User: The target is profilin from saccharomyceta: MSWNQYTEGIVATGKLDKAAIYSAAGDSLWAETGGFQIAQQEITTIAGGYADPSQLQAHGLHVEGKKYFLLRADDRSIYAKQDDQGIVAVKTKQAIIIAHYPSGVQAQEATAVVEKWADYLIGVGY
The starting nanobody, numbered sequentially, is: QVQLVESGGGLVQPGRSLRLSCAASGYSIIGQLMAWYRQAPGKQRELVASILSPEAIHYADSVKGRFTISRDNGKNTVYLQMNSLKPEDTAVYYCNVIIEDYWGQGTQVTVSS

A model of the two together, with the target as the first chain:
Amino acid sequence: MSWNQYTEGIVATGKLDKAAIYSAAGDSLWAETGGFQIAQQEITTIAGGYADPSQLQAHGLHVEGKKYFLLRADDRSIYAKQDDQGIVAVKTKQAIIIAHYPSGVQAQEATAVVEKWADYLIGVGY
Amino acid sequence: QVQLVESGGGLVQPGRSLRLSCAASGYSIIGQLMAWYRQAPGKQRELVASILSPEAIHYADSVKGRFTISRDNGKNTVYLQMNSLKPEDTAVYYCNVIIEDYWGQGTQVTVSS
């Protein structure tokens, strides 16, 4: 599987400017668009947040050393926002898709794109 | 207005081939995740094949090795080459833009002796 094509496809929608795909446990990076530097502690906390969101609820979500306010965390979807930018992290069977949307993009449009990509990956066995 | 128009379906004998085309208008397929789905009577619609690029193609297990998805960005068209057709391939085949959820009207493929 050429995972680089999938992260580039996410950004090509125009609703996300950075994307990465990790294993569902957050311990293996499968692909990232250039310049999306997520620290291991950051992705580990996100990966645990689907089963237990308490760390994210208490401390916010951190990506690239920046803090985002948690808007949603359930067993599949984690959304967080800093001003008019944000993070969308959606879990599939085997992966986490994590992406950033910049200022000027409506959060609903960005989240819809990532959820559709997640549905696709689930449908093809990931 | 976005339109996806499928063509190339028909009635064929088992073991024969068909080539489906999906011509898009009002929407550029360049860079987009394109798919073929099919729906047999009484069954749920299922993914047959998808293409993002020549290096990012997926096939359902039931068609792998027999079907080939391709695209021609210059003609704004996606193809499905269906070889070694079986009766269980009988279905309406739909073209789809996965992320935008655009659908064609479908083309009937019937494989019967």

Reply: All structures and outcomes here are computed predictions, unverified by measurement.

User: What does S50N+S53D do to the binder?

Reply: It gives a large predicted loss. In the starting design, these CDR2 serines hydrogen-bond to the target's Y120 and Q5, respectively. The variant has no reliable modelled pose, so its new contacts are unknown, and the starting design remains the running best.

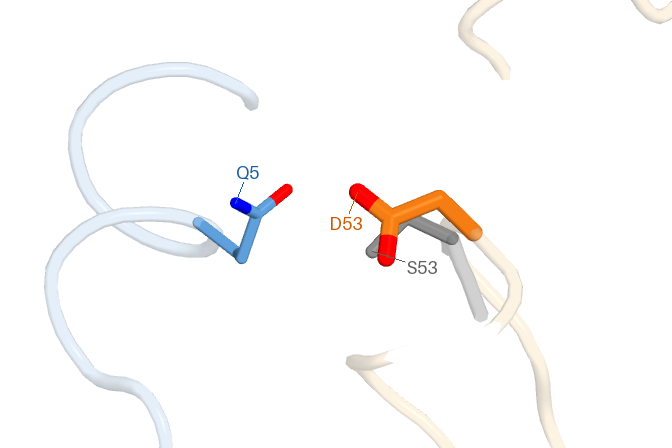
S53D beside target Q5, overlaid on the earlier pose, with the old side chain gray, the new one orange and target residues blue. Dashes in these pictures mark polar contacts in a single prediction; some don't hold up in repeat predictions, and the text doesn't count them.

User: What about L52H+I99V?

Reply: This is predicted to bind much more weakly. Binder L52 packs against the target's Q5, Y6 and W117, and I99, in CDR3, against V113, K116 and W117. No dependable pose emerges, but adding polarity at 52 and shortening 99 could both weaken that packing.

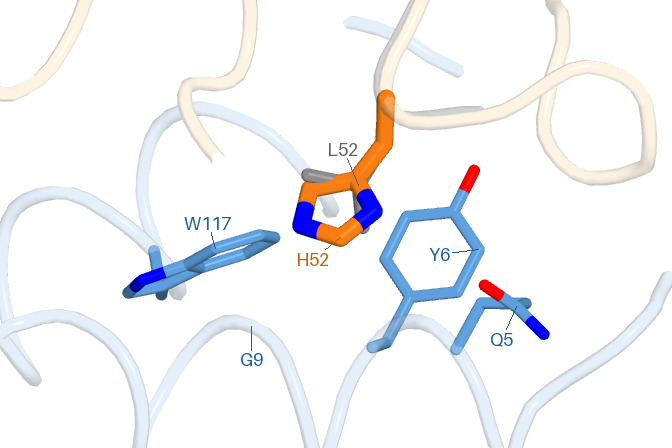
L52H overlaid on the earlier pose, with target Q5, Y6, G9 and W117.

User: And S50A+D101P?

Reply: The predicted loss is large. Alanine lacks the hydroxyl that bonds to target Y120, while proline cannot make D101's salt bridge to target K116 and constrains the CDR3 backbone. The variant's placement is uncertain, and either edit could be responsible.

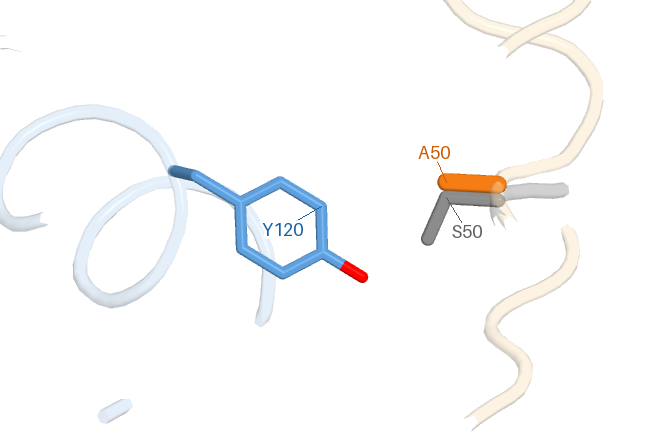
S50A with target Y120.

User: How does S53E+I99L fare?

Reply: It is predicted to bind far more weakly. Glutamate puts a charge where serine bonds to target Q5, and leucine branches differently from the isoleucine lying against W117. Without a trustworthy pose, these are only possible causes.

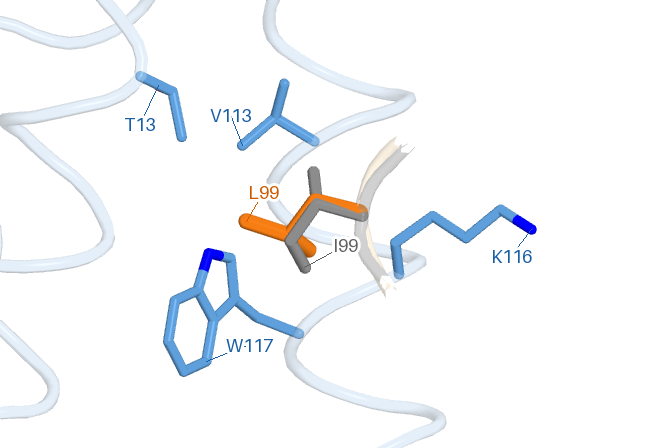
I99L overlaid on the earlier pose, with target T13, V113, K116 and W117.

User: What happens with S53H+A56V?

Reply: This is a predicted gain and becomes the running best. H53 trades serine's hydrogen bond for packing against target Q5. V56 keeps alanine's contacts with Q5 and Y6 and also reaches S2. In CDR1, the binder's Q32 gains a hydrogen bond to the backbone of target A12. Fuller packing may explain the gain, though neither edit is isolated.

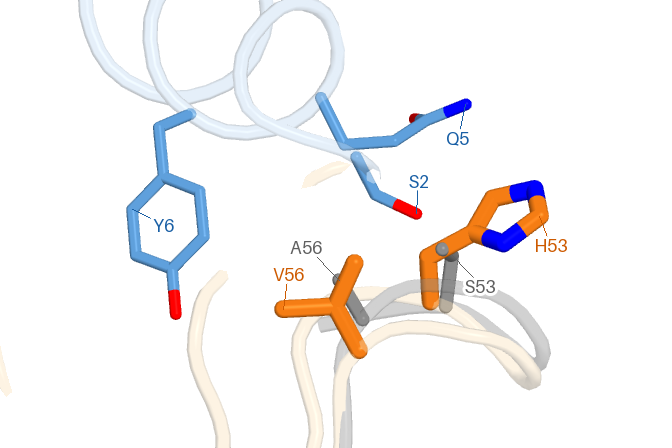
S53H+A56V with target S2, Q5 and Y6.

User: What does Q32R+E55L do?

Reply: It is predicted to bind more tightly, so both edits join the running best. R32 keeps the bond to target A12's backbone, and L55, like the glutamate before it, only grazes S2. Binder D101 loses its salt bridge to K116, which suggests that bridge is dispensable. The contacts do not explain the gain.

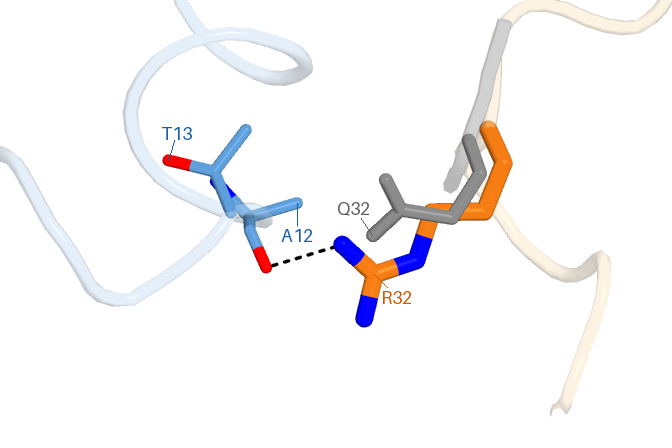
Q32R with target A12 and T13.

User: And L52Q+V56Q?

Reply: A large loss is predicted. Both original side chains lie against target Q5 and Y6, with L52 also meeting W117. The model cannot place the variant reliably, but polar amides plausibly suit these aromatic surfaces poorly.

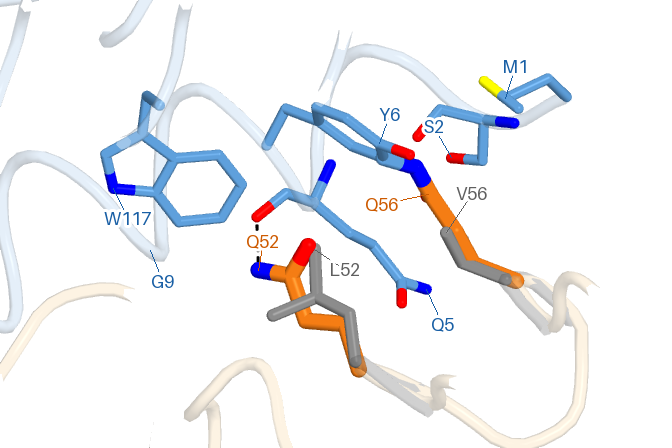
L52Q+V56Q with target M1, S2, Q5, Y6, G9 and W117.

User: What about V56T+H58Y?

Reply: This variant is predicted to bind much more weakly. T56 keeps valine's contact with target Y6 but loses Q5, while Y58 rests on V124 as histidine does. Replacing a methyl with a hydroxyl at 56 may weaken packing, though the larger ring at 58 could also matter.

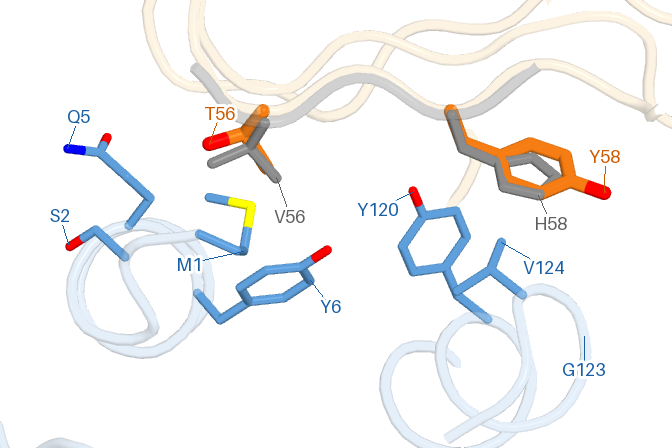
V56T+H58Y with target residues including Q5, Y6, Y120 and V124.

User: How about I98M+I99K?

Reply: The result is a large predicted loss. Binder I98 lies against target Y120, and I99 against V113, K116 and W117. No credible pose results, but lysine would bring a positive charge to a largely hydrophobic patch beside K116, a likely mismatch.

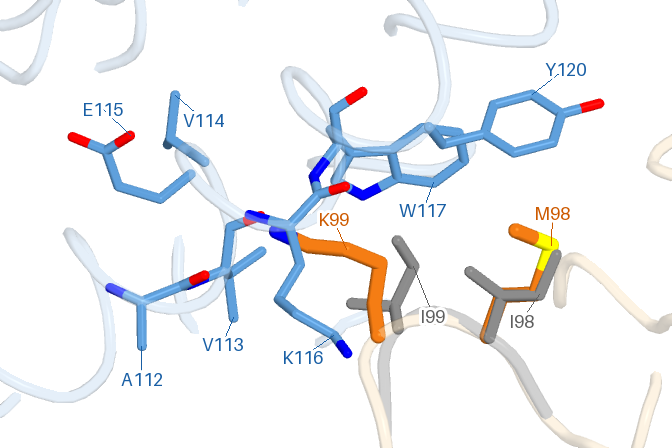
I98M+I99K overlaid on the earlier pose, with target residues including V113, K116, W117 and Y120.

User: What comes of G31S+H53N?

Reply: Predicted binding is far weaker. Binder G31 brushes target G9 and A12, whereas S31 brushes only A12. N53 hydrogen-bonds to Q5 in place of histidine's packing. D101's salt bridge returns, but L52 loses contact with Y6, so packing may matter more here than the added polar contacts.

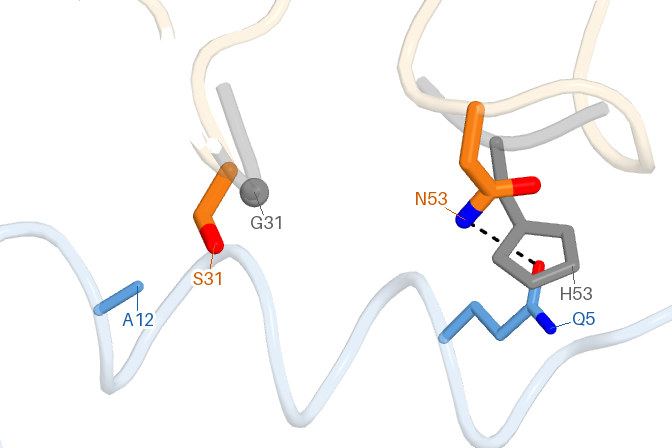
G31S+H53N with target Q5 and A12.

User: And H58R+I98S?

Reply: That brings a large predicted loss. Arginine replaces the ring resting on target V124 with a flexible, charged chain, and serine removes most of the nonpolar surface facing Y120. Either could hurt, but the pose is too uncertain to tell.

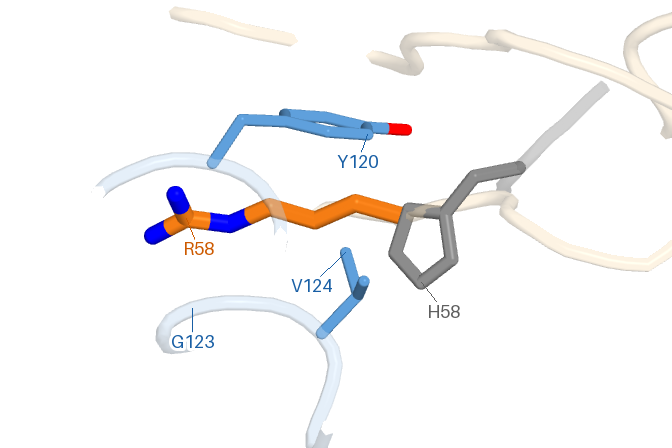
H58R with target Y120, G123 and V124.

User: What does V56D+I98M do?

Reply: It is predicted to bind far more weakly. D56 stays against target Y6 and hydrogen-bonds to it, but loses valine's contact with Q5. M98 meets Y120 as isoleucine does. The new bond may not repay the cost of shielding a charge from water, although methionine could contribute to the loss.

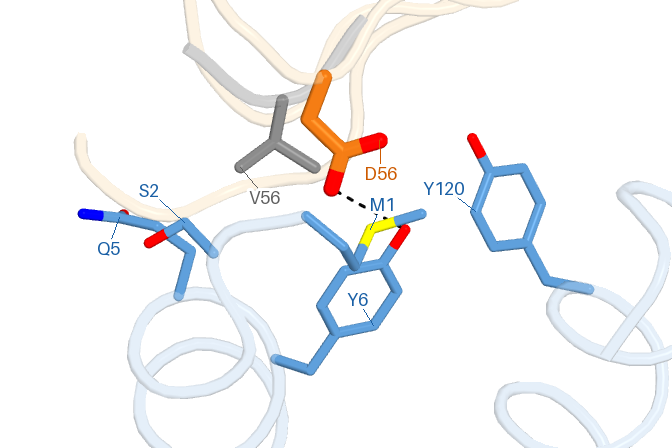
V56D with target M1, S2, Q5, Y6 and Y120.

User: How does L52Y+H58L fare?

Reply: Here the predicted loss is large. Tyrosine may fit poorly in leucine's space among target Q5, Y6 and W117, and leucine may not reproduce histidine's fit on V124. No reliable pose is available to check either idea.

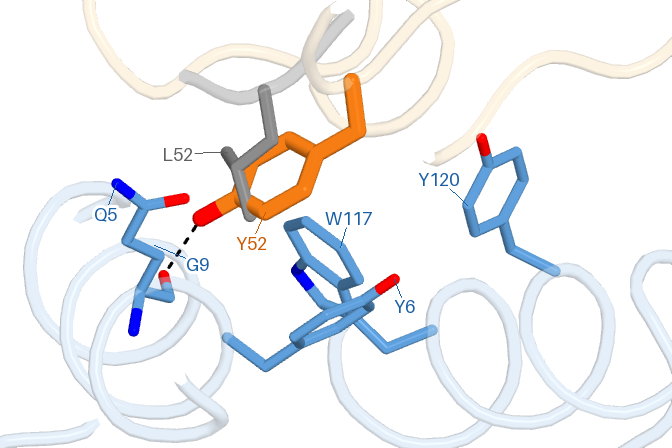
L52Y with target Q5, Y6, G9, W117 and Y120.

User: What about R32Q+H53S?

Reply: Restoring these starting residues is a large predicted loss. Q32 only skims target A12 and T13, without arginine's backbone bond. S53 bonds to Q5 instead of packing against it, and D101 regains its salt bridge. Since V56 and L55 remain, this suggests that R32, H53 or both matter.

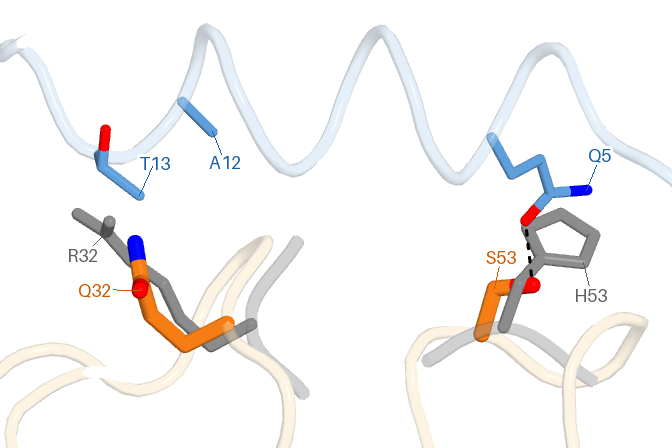
R32Q+H53S with target Q5, A12 and T13.

User: And S50D+H53K?

Reply: The variant is predicted to bind much more weakly. D50 keeps serine's hydrogen bond and packing with target Y120, and K53 lies against Q5 as histidine does. The contacts leave the loss unexplained, though placing charges in the interface may be costly.

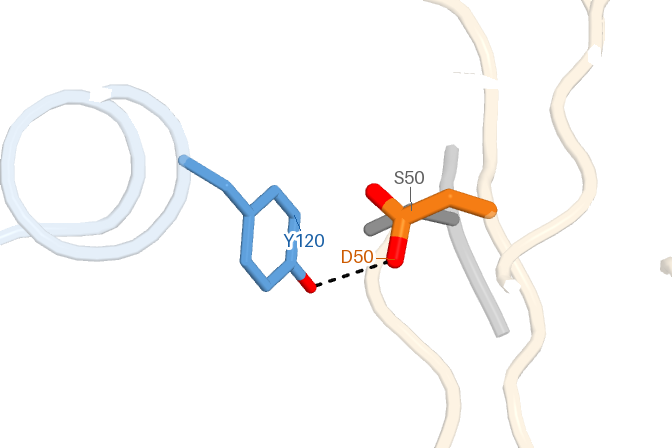
S50D with target Y120.

User: What happens with R32Y+H53T?

Reply: A large predicted loss follows. Tyrosine may be unable to copy arginine's bond to the backbone of target A12, and threonine offers Q5 less surface than histidine. The pose is unreliable, so both explanations are tentative.

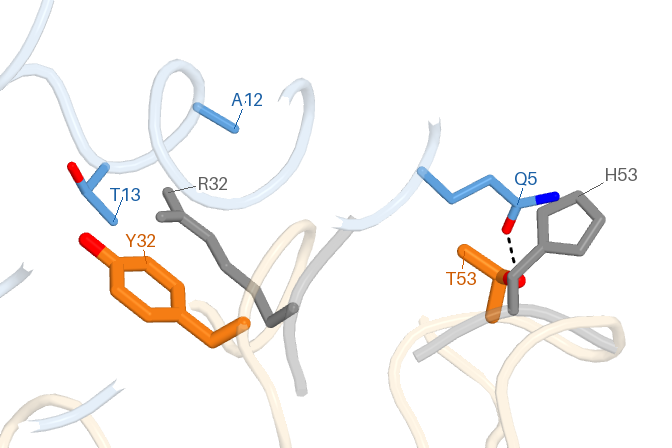
R32Y+H53T with target Q5, A12 and T13.

User: Which design is best overall, and what does this target want?

Reply: The best carries Q32R+S53H+E55L+A56V. It is predicted to bind far more tightly than the start, with moderate confidence in its interface: QVQLVESGGGLVQPGRSLRLSCAASGYSIIGRLMAWYRQAPGKQRELVASILHPLVIHYADSVKGRFTISRDNGKNTVYLQMNSLKPEDTAVYYCNVIIEDYWGQGTQVTVSS

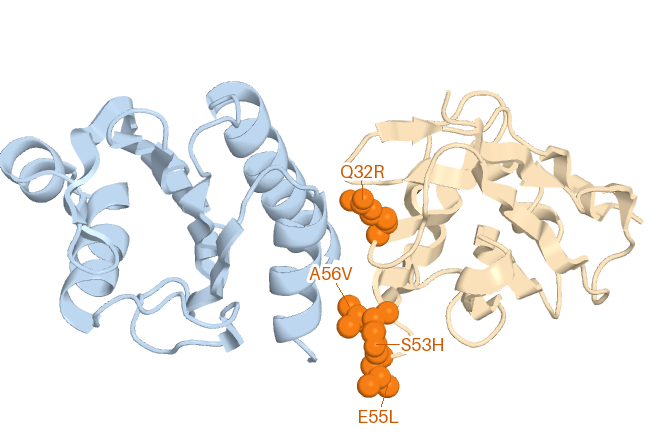
The final complex, with the target pale blue, the binder pale orange and side chains that differ from the start as orange spheres.

The predictions favor close packing on the target's helices around Q5, Y6, W117 and Y120. Aliphatic binder side chains supply much of it: L33 on W117 and Y120, L52 on Q5, Y6 and W117, V56 on Q5 and Y6, I98 on Y120, and I99 on V113, K116 and W117. They also favor histidines at 53 and 58, against Q5 and V124, a small neutral hydrogen-bonding residue at 50 for Y120, and arginine at 32 for A12's backbone.

They disfavor polar or charged replacements at 52 and 56, reshaping the isoleucines at 98 and 99, and giving up packing for a hydrogen bond to Q5 or Y6. The salt bridge to K116 appears unnecessary. Because every variant pairs two edits, these preferences for individual positions remain inferences.